# A nanobody against a DUF192 protein

A tryptophan on a target loop is the landmark of this site, offering a binder both a broad aromatic ring to pack against and a backbone to pair with. The target is a DUF192 domain-containing protein from the Terrabacteria group, possibly shown here as a single domain, and the binder is a nanobody. All structures and binding effects below come from computation, not experiment.

Target: MLTVEVAETDEDRAQGLMGRTSLPDDHGMVFIFFEEHLGGFWMKNTLIPLSIAFFGQDGEILDILDMKPCKKDPCPTYDPGVSYWGALEVNRGAFGAWGVSVGDRIRMN

Starting nanobody: EVQLVESGGGLVQTGDSLRLSCAASGSGLSSKAMAWFRQAPGKQRELVARVTPDLITNYADFAKVRFTISRDTAKQTVYLQMSSLRPEDTAVYYCAVEFGPIFYWGQGTQVTVSS

Predicted structure:
């Protein structure tokens, strides 16, 4: 069972996990765009290593990437190469520890 | 909803200049940094230039001399003036807006520089 913070507004999404020095192992942040999003993520001002799962409107995981903290431009960007409905960020390696992979389905209640 | 539409790309010769434009729409864009990225075949997307709402600019090393980013906040438009183009500048150029950890980008405009 994963406890998530939900980033649904432009303001919430703009903050993300920036500045956090830790994230509990059973916690994450889910970003919901409410439309097919064409774009990517970067780790600028994000201080902890994360993994990200990009998912479709039905919750199917489309791609999982590991991401490194970045303090100085230019920062690398991360995207699944397709549009997506949302993304879930967790501590790096957590999806592997949970046995979660591409094709699994995220459900939110 | 954020939409970005790039234009101004095309086929040019080495030494030519070209001006790219990006029309942006959506709420809250006047307070966000905007940027141009490029992606050549088989390479990662890389930053070209970035401009803040306060008109502070940052350039990749390859762009510092030859490229200028500018921004018209009233029109929600960002430009990339490219001069002294070289074959290695051949890429799809993407306009982007930064929302913290998230980018929105358009579908890109192709720039091809022949020798």
């Amino acid at each position: 069972m994963l406890t998530v913070e939900v980033a649904e507004t432009d303001e919430d999404r703009a903050q993300g996990l920036m500045g956090r020095t830790s994230l509990p192992d059973d916690h994450g942040m889910v970003f919901i765009f409410f439309e097919e999003h064409l774009g990517g993520f970067w780790m600028k001002n994000t201080l902890i290593p994360l993994s990200i799962a990009f998912f479709g409107q039905d919750g199917e995981i489309l791609d999982i990437l590991d991401m490194k903290p970045c303090k100085k431009d230019p920062c690398p960007t991360y995207d699944p190469g397709v549009s997506y409905w949302g993304a879930l960020e967790v501590n790096r390696g957590a999806f592997g520890a949970w046995g979660v992979s591409v094709g699994d389905r995220i459900r939110m209640n | 909803e954020v939409q970005l539409v790039e234009s101004g790309g095309g086929l040019v010769q080495t030494g030519d200049s070209l001006r790219l434009s990006c029309a942006a729409s959506g709420s809250g864009l006047s307070s966000k940094a905007m940027a141009w990225f490029r992606q050549a075949p088989g390479k990662q997307r890389e930053l070209v230039a970035r401009v803040t709402p306060d008109l502070i600019t940052n350039y990749a090393d390859f762009a510092k001399v030859r490229f200028t980013i500018s921004r018209d906040t009233a029109k929600q438009t960002v430009y990339l003036q490219m001069s002294s183009l070289r074959p290695e500048d051949t890429a799809v150029y993407y306009c982007a807006v930064e929302f913290g950890p998230i980018f929105y980008w358009g579908q890109g405009t192709q720039v091809t520089v022949s020798s």

Numbering is sequential along each chain and follows no antibody scheme.

At the start, the nanobody's CDR3 loop lies along that tryptophan, target Trp42. Binder Glu98 and Phe103 pack against it, while Gly100 and Pro101 hydrogen bond to it through their backbones. In the framework, binder Trp105 rests on target Leu38, Gly39, Gly40, Thr77 and Asp79.

Each design mutates the baseline, the best sequence so far, and replaces it only if the prediction improves.

## G100L

G100L is predicted to weaken binding sharply. Binder Gly100 hydrogen bonds to target Trp42 through its backbone, and with leucine there the complex cannot be modelled reliably. Glycine takes little room and allows unusual backbone angles, either of which may matter in this part of CDR3.

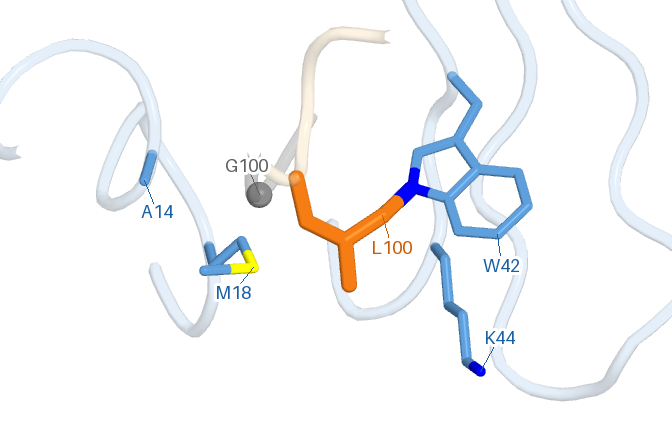
G100L near target Ala14, Met18 and Trp42, with the old side chain in gray, the new one in orange and target residues in blue. Dashes in these pictures mark polar contacts in a single prediction; the description keeps to bonds found in a majority of the models.

## I102Q

The predicted effect of I102Q is negative. Binder Ile102 packs against target Arg13, Phe31, Phe33 and Phe41, a largely aromatic patch. The glutamine design has no dependable placement, plausibly because a polar amide is a poor partner for these rings.

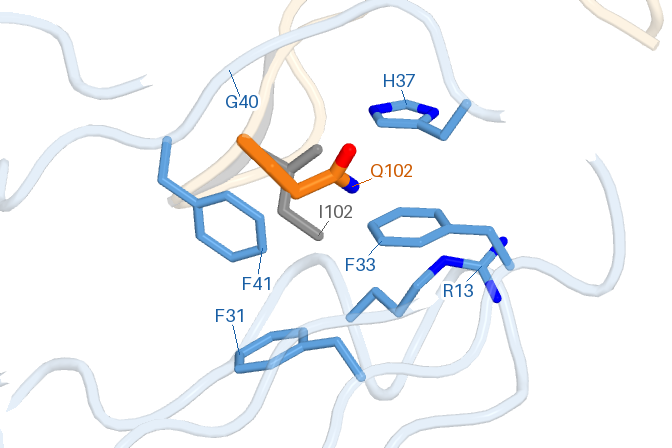
I102Q among target Arg13, Phe31, Phe33 and Phe41.

## Y104S

Y104S is predicted to strengthen binding greatly. Binder Tyr104 packs on target His37, whereas serine only grazes His37, Leu38 and Gly39. Binder Phe99 also stops packing on target Asp10. Since contact is reduced, these changes do not explain the gain. Ser104 enters the baseline.

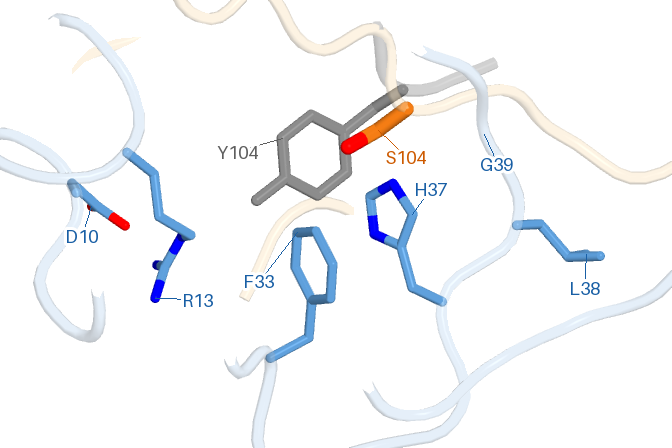
Y104S beside target His37, Leu38 and Gly39.

## E98Y + P101Y

For E98Y + P101Y, the predicted effect is strongly negative. In the baseline, binder Glu98 packs on target Trp42, and Pro101 touches target Ala14 and Met18 while pairing with the Trp42 backbone. The new design yields no trustworthy complex. Two added rings may crowd the loop, but neither can be blamed individually.

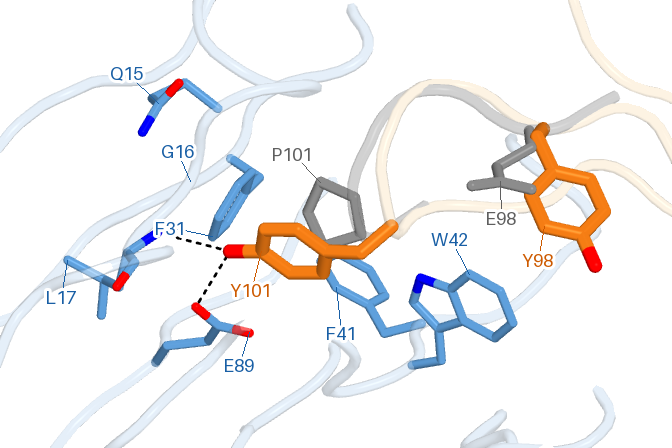
E98Y + P101Y with target Leu17, Phe31, Phe41, Trp42 and Glu89.

## R50Y + F99G

Together, R50Y + F99G are predicted to weaken binding substantially. Binder Arg50, in CDR2, packs on target Trp42 near the like-charged Lys44, and binder Phe99 lightly brushes target Arg13 and Ala14. The mutations remove a possible repulsion but also strip a ring from CDR3. How this design sits is uncertain, and their effects cannot be separated.

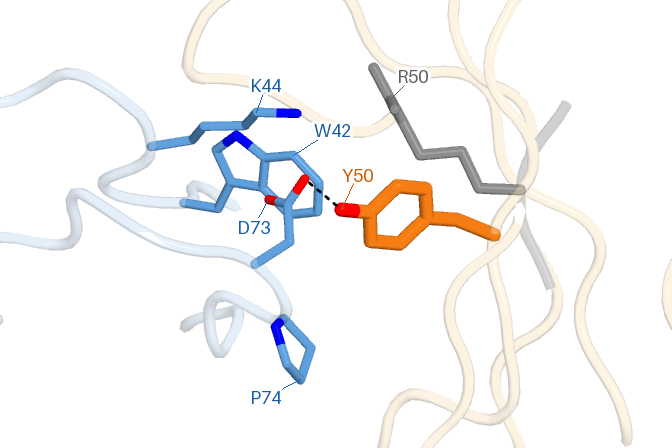
R50Y near target Trp42, Lys44, Asp73 and Pro74.

## F103Y

F103Y has a large negative predicted effect. Binder Phe103 packs on target Trp42 and Thr77, and its backbone hydrogen bonds to target His37 and Gly40. Tyrosine adds only a hydroxyl, yet no convincing binding mode emerges. The ring's tip may have little room or no polar partner.

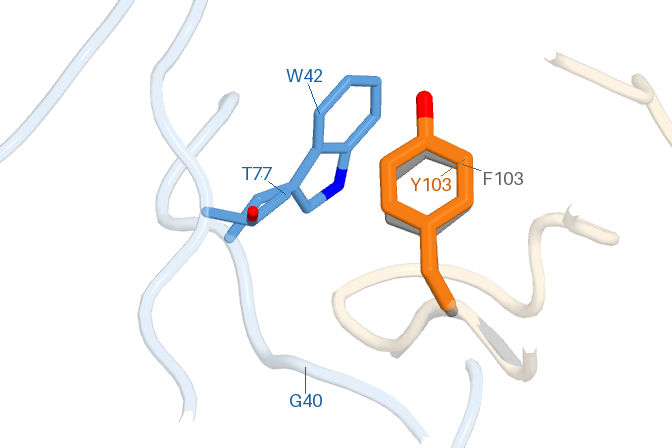
F103Y beside target Gly40, Trp42 and Thr77.

## F103E + S104M

Binding is predicted to weaken markedly with F103E + S104M. Glutamate puts a charge where the binder's ring meets target Trp42 and Thr77, and methionine lengthens a side chain that only skims target His37. The resulting model is too uncertain to interpret. Losing the ring is a plausible cause, though this pair does not isolate it.

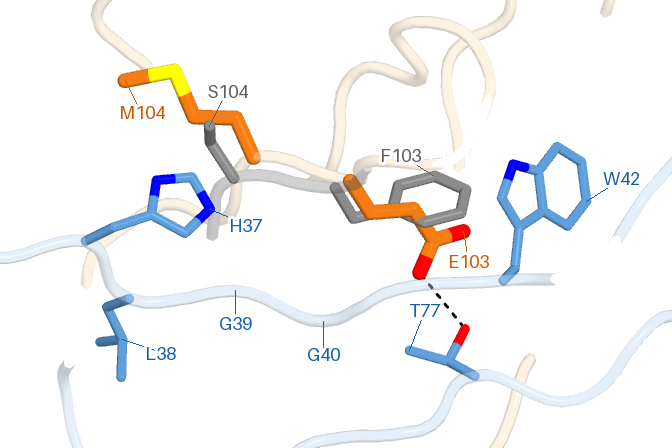
F103E + S104M along target His37, Leu38, Gly40, Trp42 and Thr77.

## F99M

F99M is predicted to weaken binding severely. Binder Phe99 makes only glancing contact with target Arg13 and Ala14, yet the methionine design cannot be placed with confidence. So little contact hardly accounts for the loss; perhaps the ring helps shape CDR3.

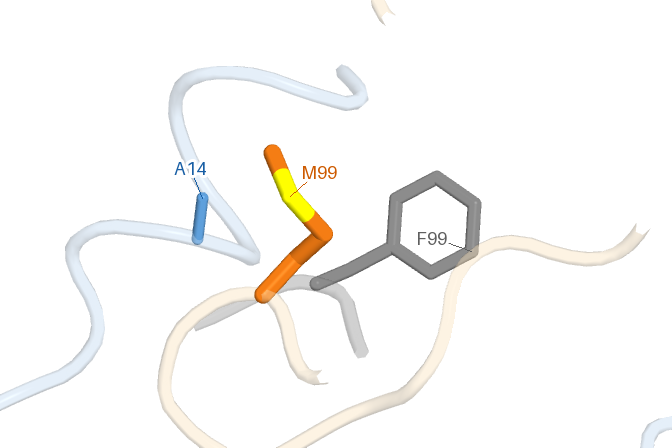
F99M next to target Ala14.

## P101R

The predicted effect of P101R is positive. Binder Arg101 keeps proline's packing on target Ala14 and Met18 and its backbone pairing with Trp42. Unlike proline, it has a backbone NH to donate, and a new backbone hydrogen bond appears with target Ala14. Its long side chain hydrogen bonds to target Thr46 and the Trp42 backbone and forms a salt bridge with target Glu89.

Nearby, binder Glu98 gains a salt bridge with target Lys44, Phe99 packs on target Asp10 and Ala14, and Ile102 loses touch with target Phe31. Arginine's polar network probably drives the gain, and the baseline now carries Arg101 and Ser104.

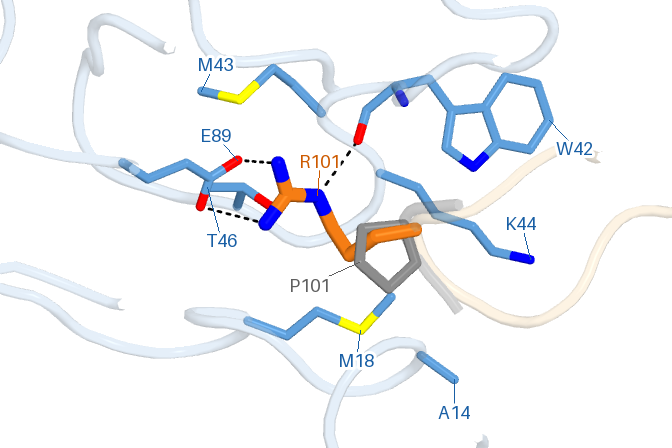
P101R with target Ala14, Met18, Trp42, Thr46 and Glu89.

## R101K + S104K

R101K + S104K is predicted to weaken binding greatly. Lysine retains the charge of binder Arg101 but lacks the branched guanidinium group suited to linking target Trp42, Thr46 and Glu89. The second lysine adds charge beside target His37. No reliable arrangement is found, and either mutation could be responsible.

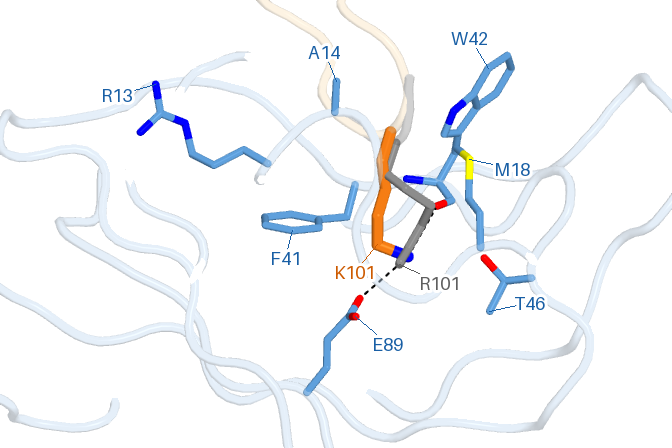
R101K near target Met18, Trp42, Thr46 and Glu89.

## I102L

With I102L, the predicted effect is negative. Binder Leu102 packs on target Arg13, Phe33 and Phe41, just as isoleucine does, so the contacts offer no explanation. Isoleucine branches closer to the backbone, which may fit the patch better or steady the loop.

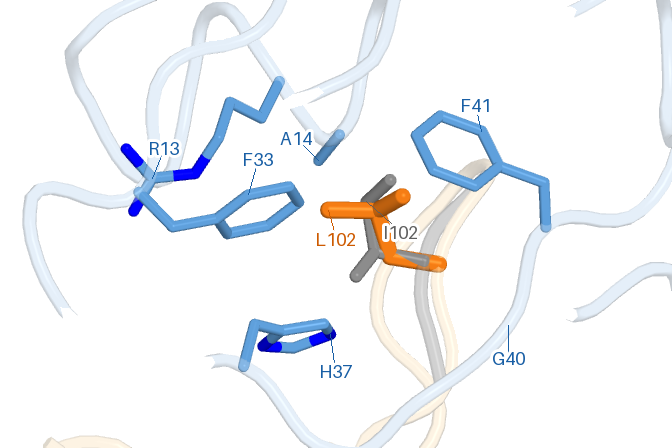
I102L against target Arg13, Phe33 and Phe41.

## F99Y

F99Y is predicted to weaken binding. Like phenylalanine, binder Tyr99 packs on target Asp10 and Ala14, and binder Glu1 even gains a backbone hydrogen bond to target Glu35. The contacts leave the loss unexplained, although the added hydroxyl shows no hydrogen bond to the target that would repay any loss of water.

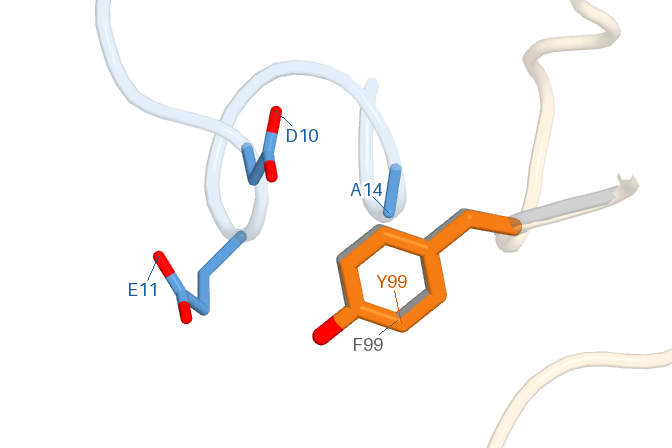
F99Y beside target Asp10, Glu11 and Ala14.

## G100P

G100P brings a strongly negative predicted effect. Binder Pro100 keeps the backbone hydrogen bond to target Trp42 and adds packing on Ala14 and Met18. Binder Phe99 and Phe103 also gain contacts.

Farther away, binder Phe37 leaves target Thr77, Leu47 leaves target Pro74, and Arg50 loses its salt bridge with target Asp73. This suggests that the nanobody's body shifts to accommodate the changed loop. As with leucine, the position seems to need glycine's small size or flexibility.

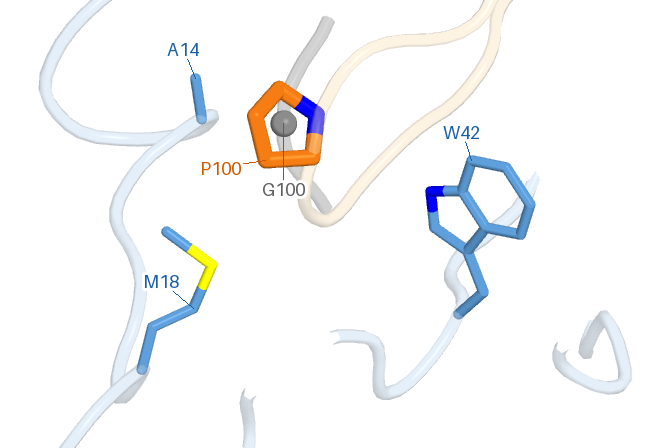
G100P near target Ala14, Met18 and Trp42.

## F103P

A large weakening of binding is predicted for F103P, whose position on the target is left unresolved. Proline removes the binder ring that lies on target Trp42 and Thr77. It also removes the backbone NH from a residue that hydrogen bonds to target His37 and Gly40, so both kinds of contact probably suffer.

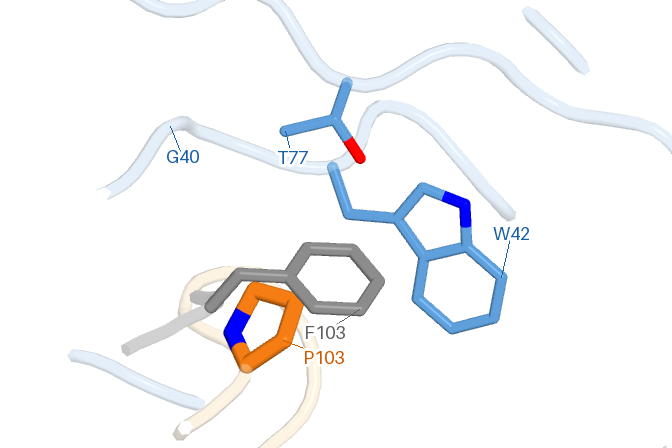
F103P with target Gly40, Trp42 and Thr77.

## R101G

The predicted effect of R101G is strongly negative. Binder Gly101 preserves the backbone bonds to target Ala14 and Trp42 but gives up all of arginine's side-chain contacts, including those with Thr46 and Glu89. Binder Ile102 regains target Phe31, while the salt bridges of binder Arg50 and Glu98 disappear and Phe99 leaves target Ala14. Backbone pairing alone appears insufficient here.

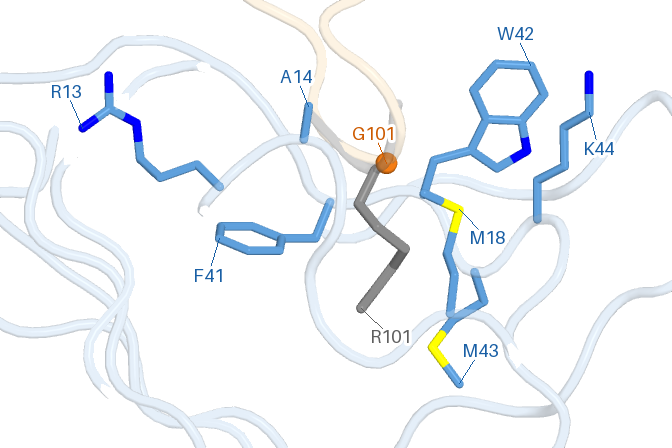
R101G near target Ala14, Met18, Phe41 and Trp42.

## E98D

E98D is predicted to weaken binding. Binder Glu98 packs on target Trp42 and forms a salt bridge with Lys44. The shorter aspartate only brushes Trp42 and loses the bridge, and binder Phe99 stops packing on target Asp10 and Ala14. The cost may come from keeping a charge without its partner, or from disturbing the neighboring ring.

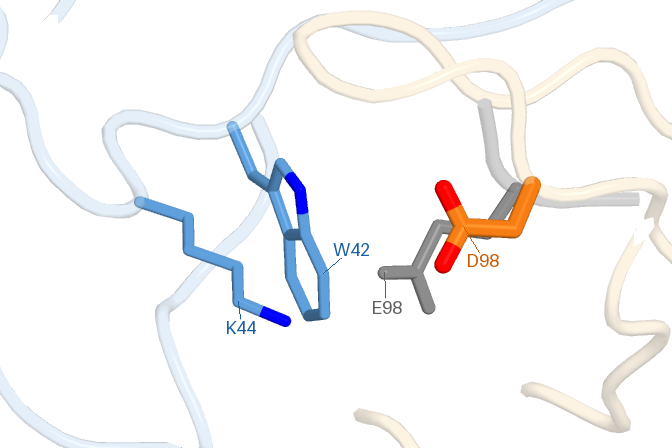
E98D beside target Trp42 and Lys44.

## R101T + I102M

For R101T + I102M, the predicted effect is negative. Binder Thr101 retains its hydrogen bonds to the backbone of target Ala14 and Trp42 and still packs on Ala14, but it does not reach Met18, Thr46 or Glu89. Binder Met102 touches the same target residues as isoleucine. Elsewhere, binder Phe99 loses its packing and Trp105 gains contact with target Thr77. Threonine's shorter reach is a likely factor, though methionine may contribute.

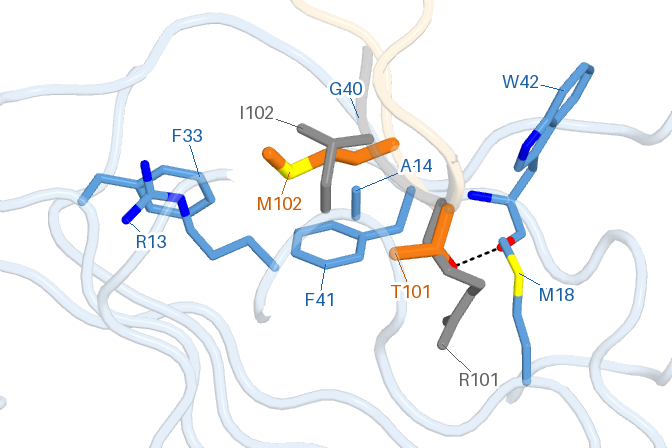
R101T + I102M with target Arg13, Ala14, Met18, Phe33, Phe41 and Trp42.

## E98N + S104F

E98N + S104F is predicted to strengthen binding. Binder Asn98 makes only faint contact with target Trp42 and has no salt bridge to Lys44, while binder Phe104 packs on target His37. Binder Leu47 loses contact with target Pro74, and Arg50 loses its bridge to target Asp73.

The new packing may help, and asparagine, unlike aspartate, leaves no unpaired charge. Neither mutation can take the credit alone. Still, the pair shows that a ring can be accommodated at position 104, so bulk alone is unlikely to explain tyrosine's poorer showing. Both mutations are kept.

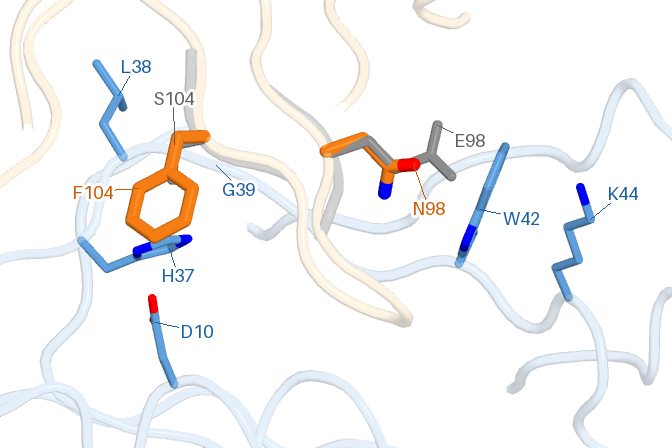
E98N + S104F with target His37, Leu38, Trp42 and Lys44.

## The resulting nanobody

The best design overall differs from the start by E98N + P101R + Y104F. It is predicted to bind far more strongly, and its interface is modelled with confidence. Outside CDR3, binder Lys32 forms a salt bridge with target Asp10, and binder Arg45 forms one with target Asp79.

Final nanobody: EVQLVESGGGLVQTGDSLRLSCAASGSGLSSKAMAWFRQAPGKQRELVARVTPDLITNYADFAKVRFTISRDTAKQTVYLQMSSLRPEDTAVYYCAVNFGRIFFWGQGTQVTVSS

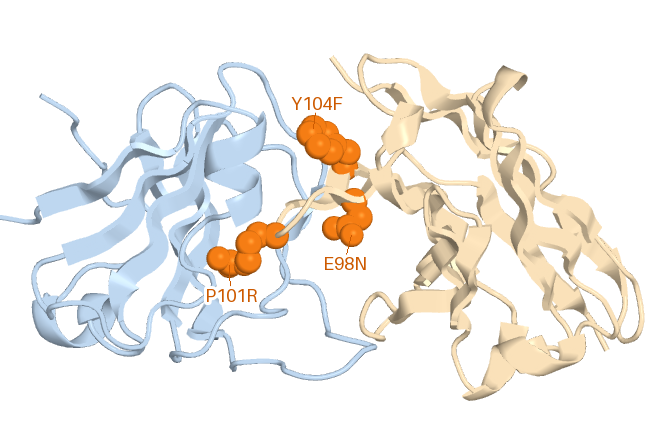
The final complex, with the target in pale blue, the binder in pale orange and side chains that differ from the start as orange spheres.

## What this target wants from a binder

The predictions favor a CDR3 that pairs its backbone with target Ala14, Gly40 and Trp42, with binder positions 99 to 103 carrying the interface. Position 101 does best with arginine, which reaches target Thr46 and Glu89. Position 102 prefers isoleucine against target Phe33 and Phe41. Phenylalanine is favored both at 103, on target Trp42 and Thr77, and at 99, on target Asp10 and Ala14. Glycine suits position 100. Binder Trp105 adds extensive framework contact, although it is never varied.

The flanks allow more choice. Serine at binder position 104 is favored over tyrosine, and phenylalanine there does better still when paired with Asn98, even without a salt bridge to target Lys44.

The predictions argue against leucine or proline at binder position 100, proline at 103, a polar amide at 102, aspartate at 98 and removal of the arginine side chain at 101. Even conservative mutations deserve caution, since tyrosine at 99 or 103 and leucine at 102 are all predicted to weaken binding.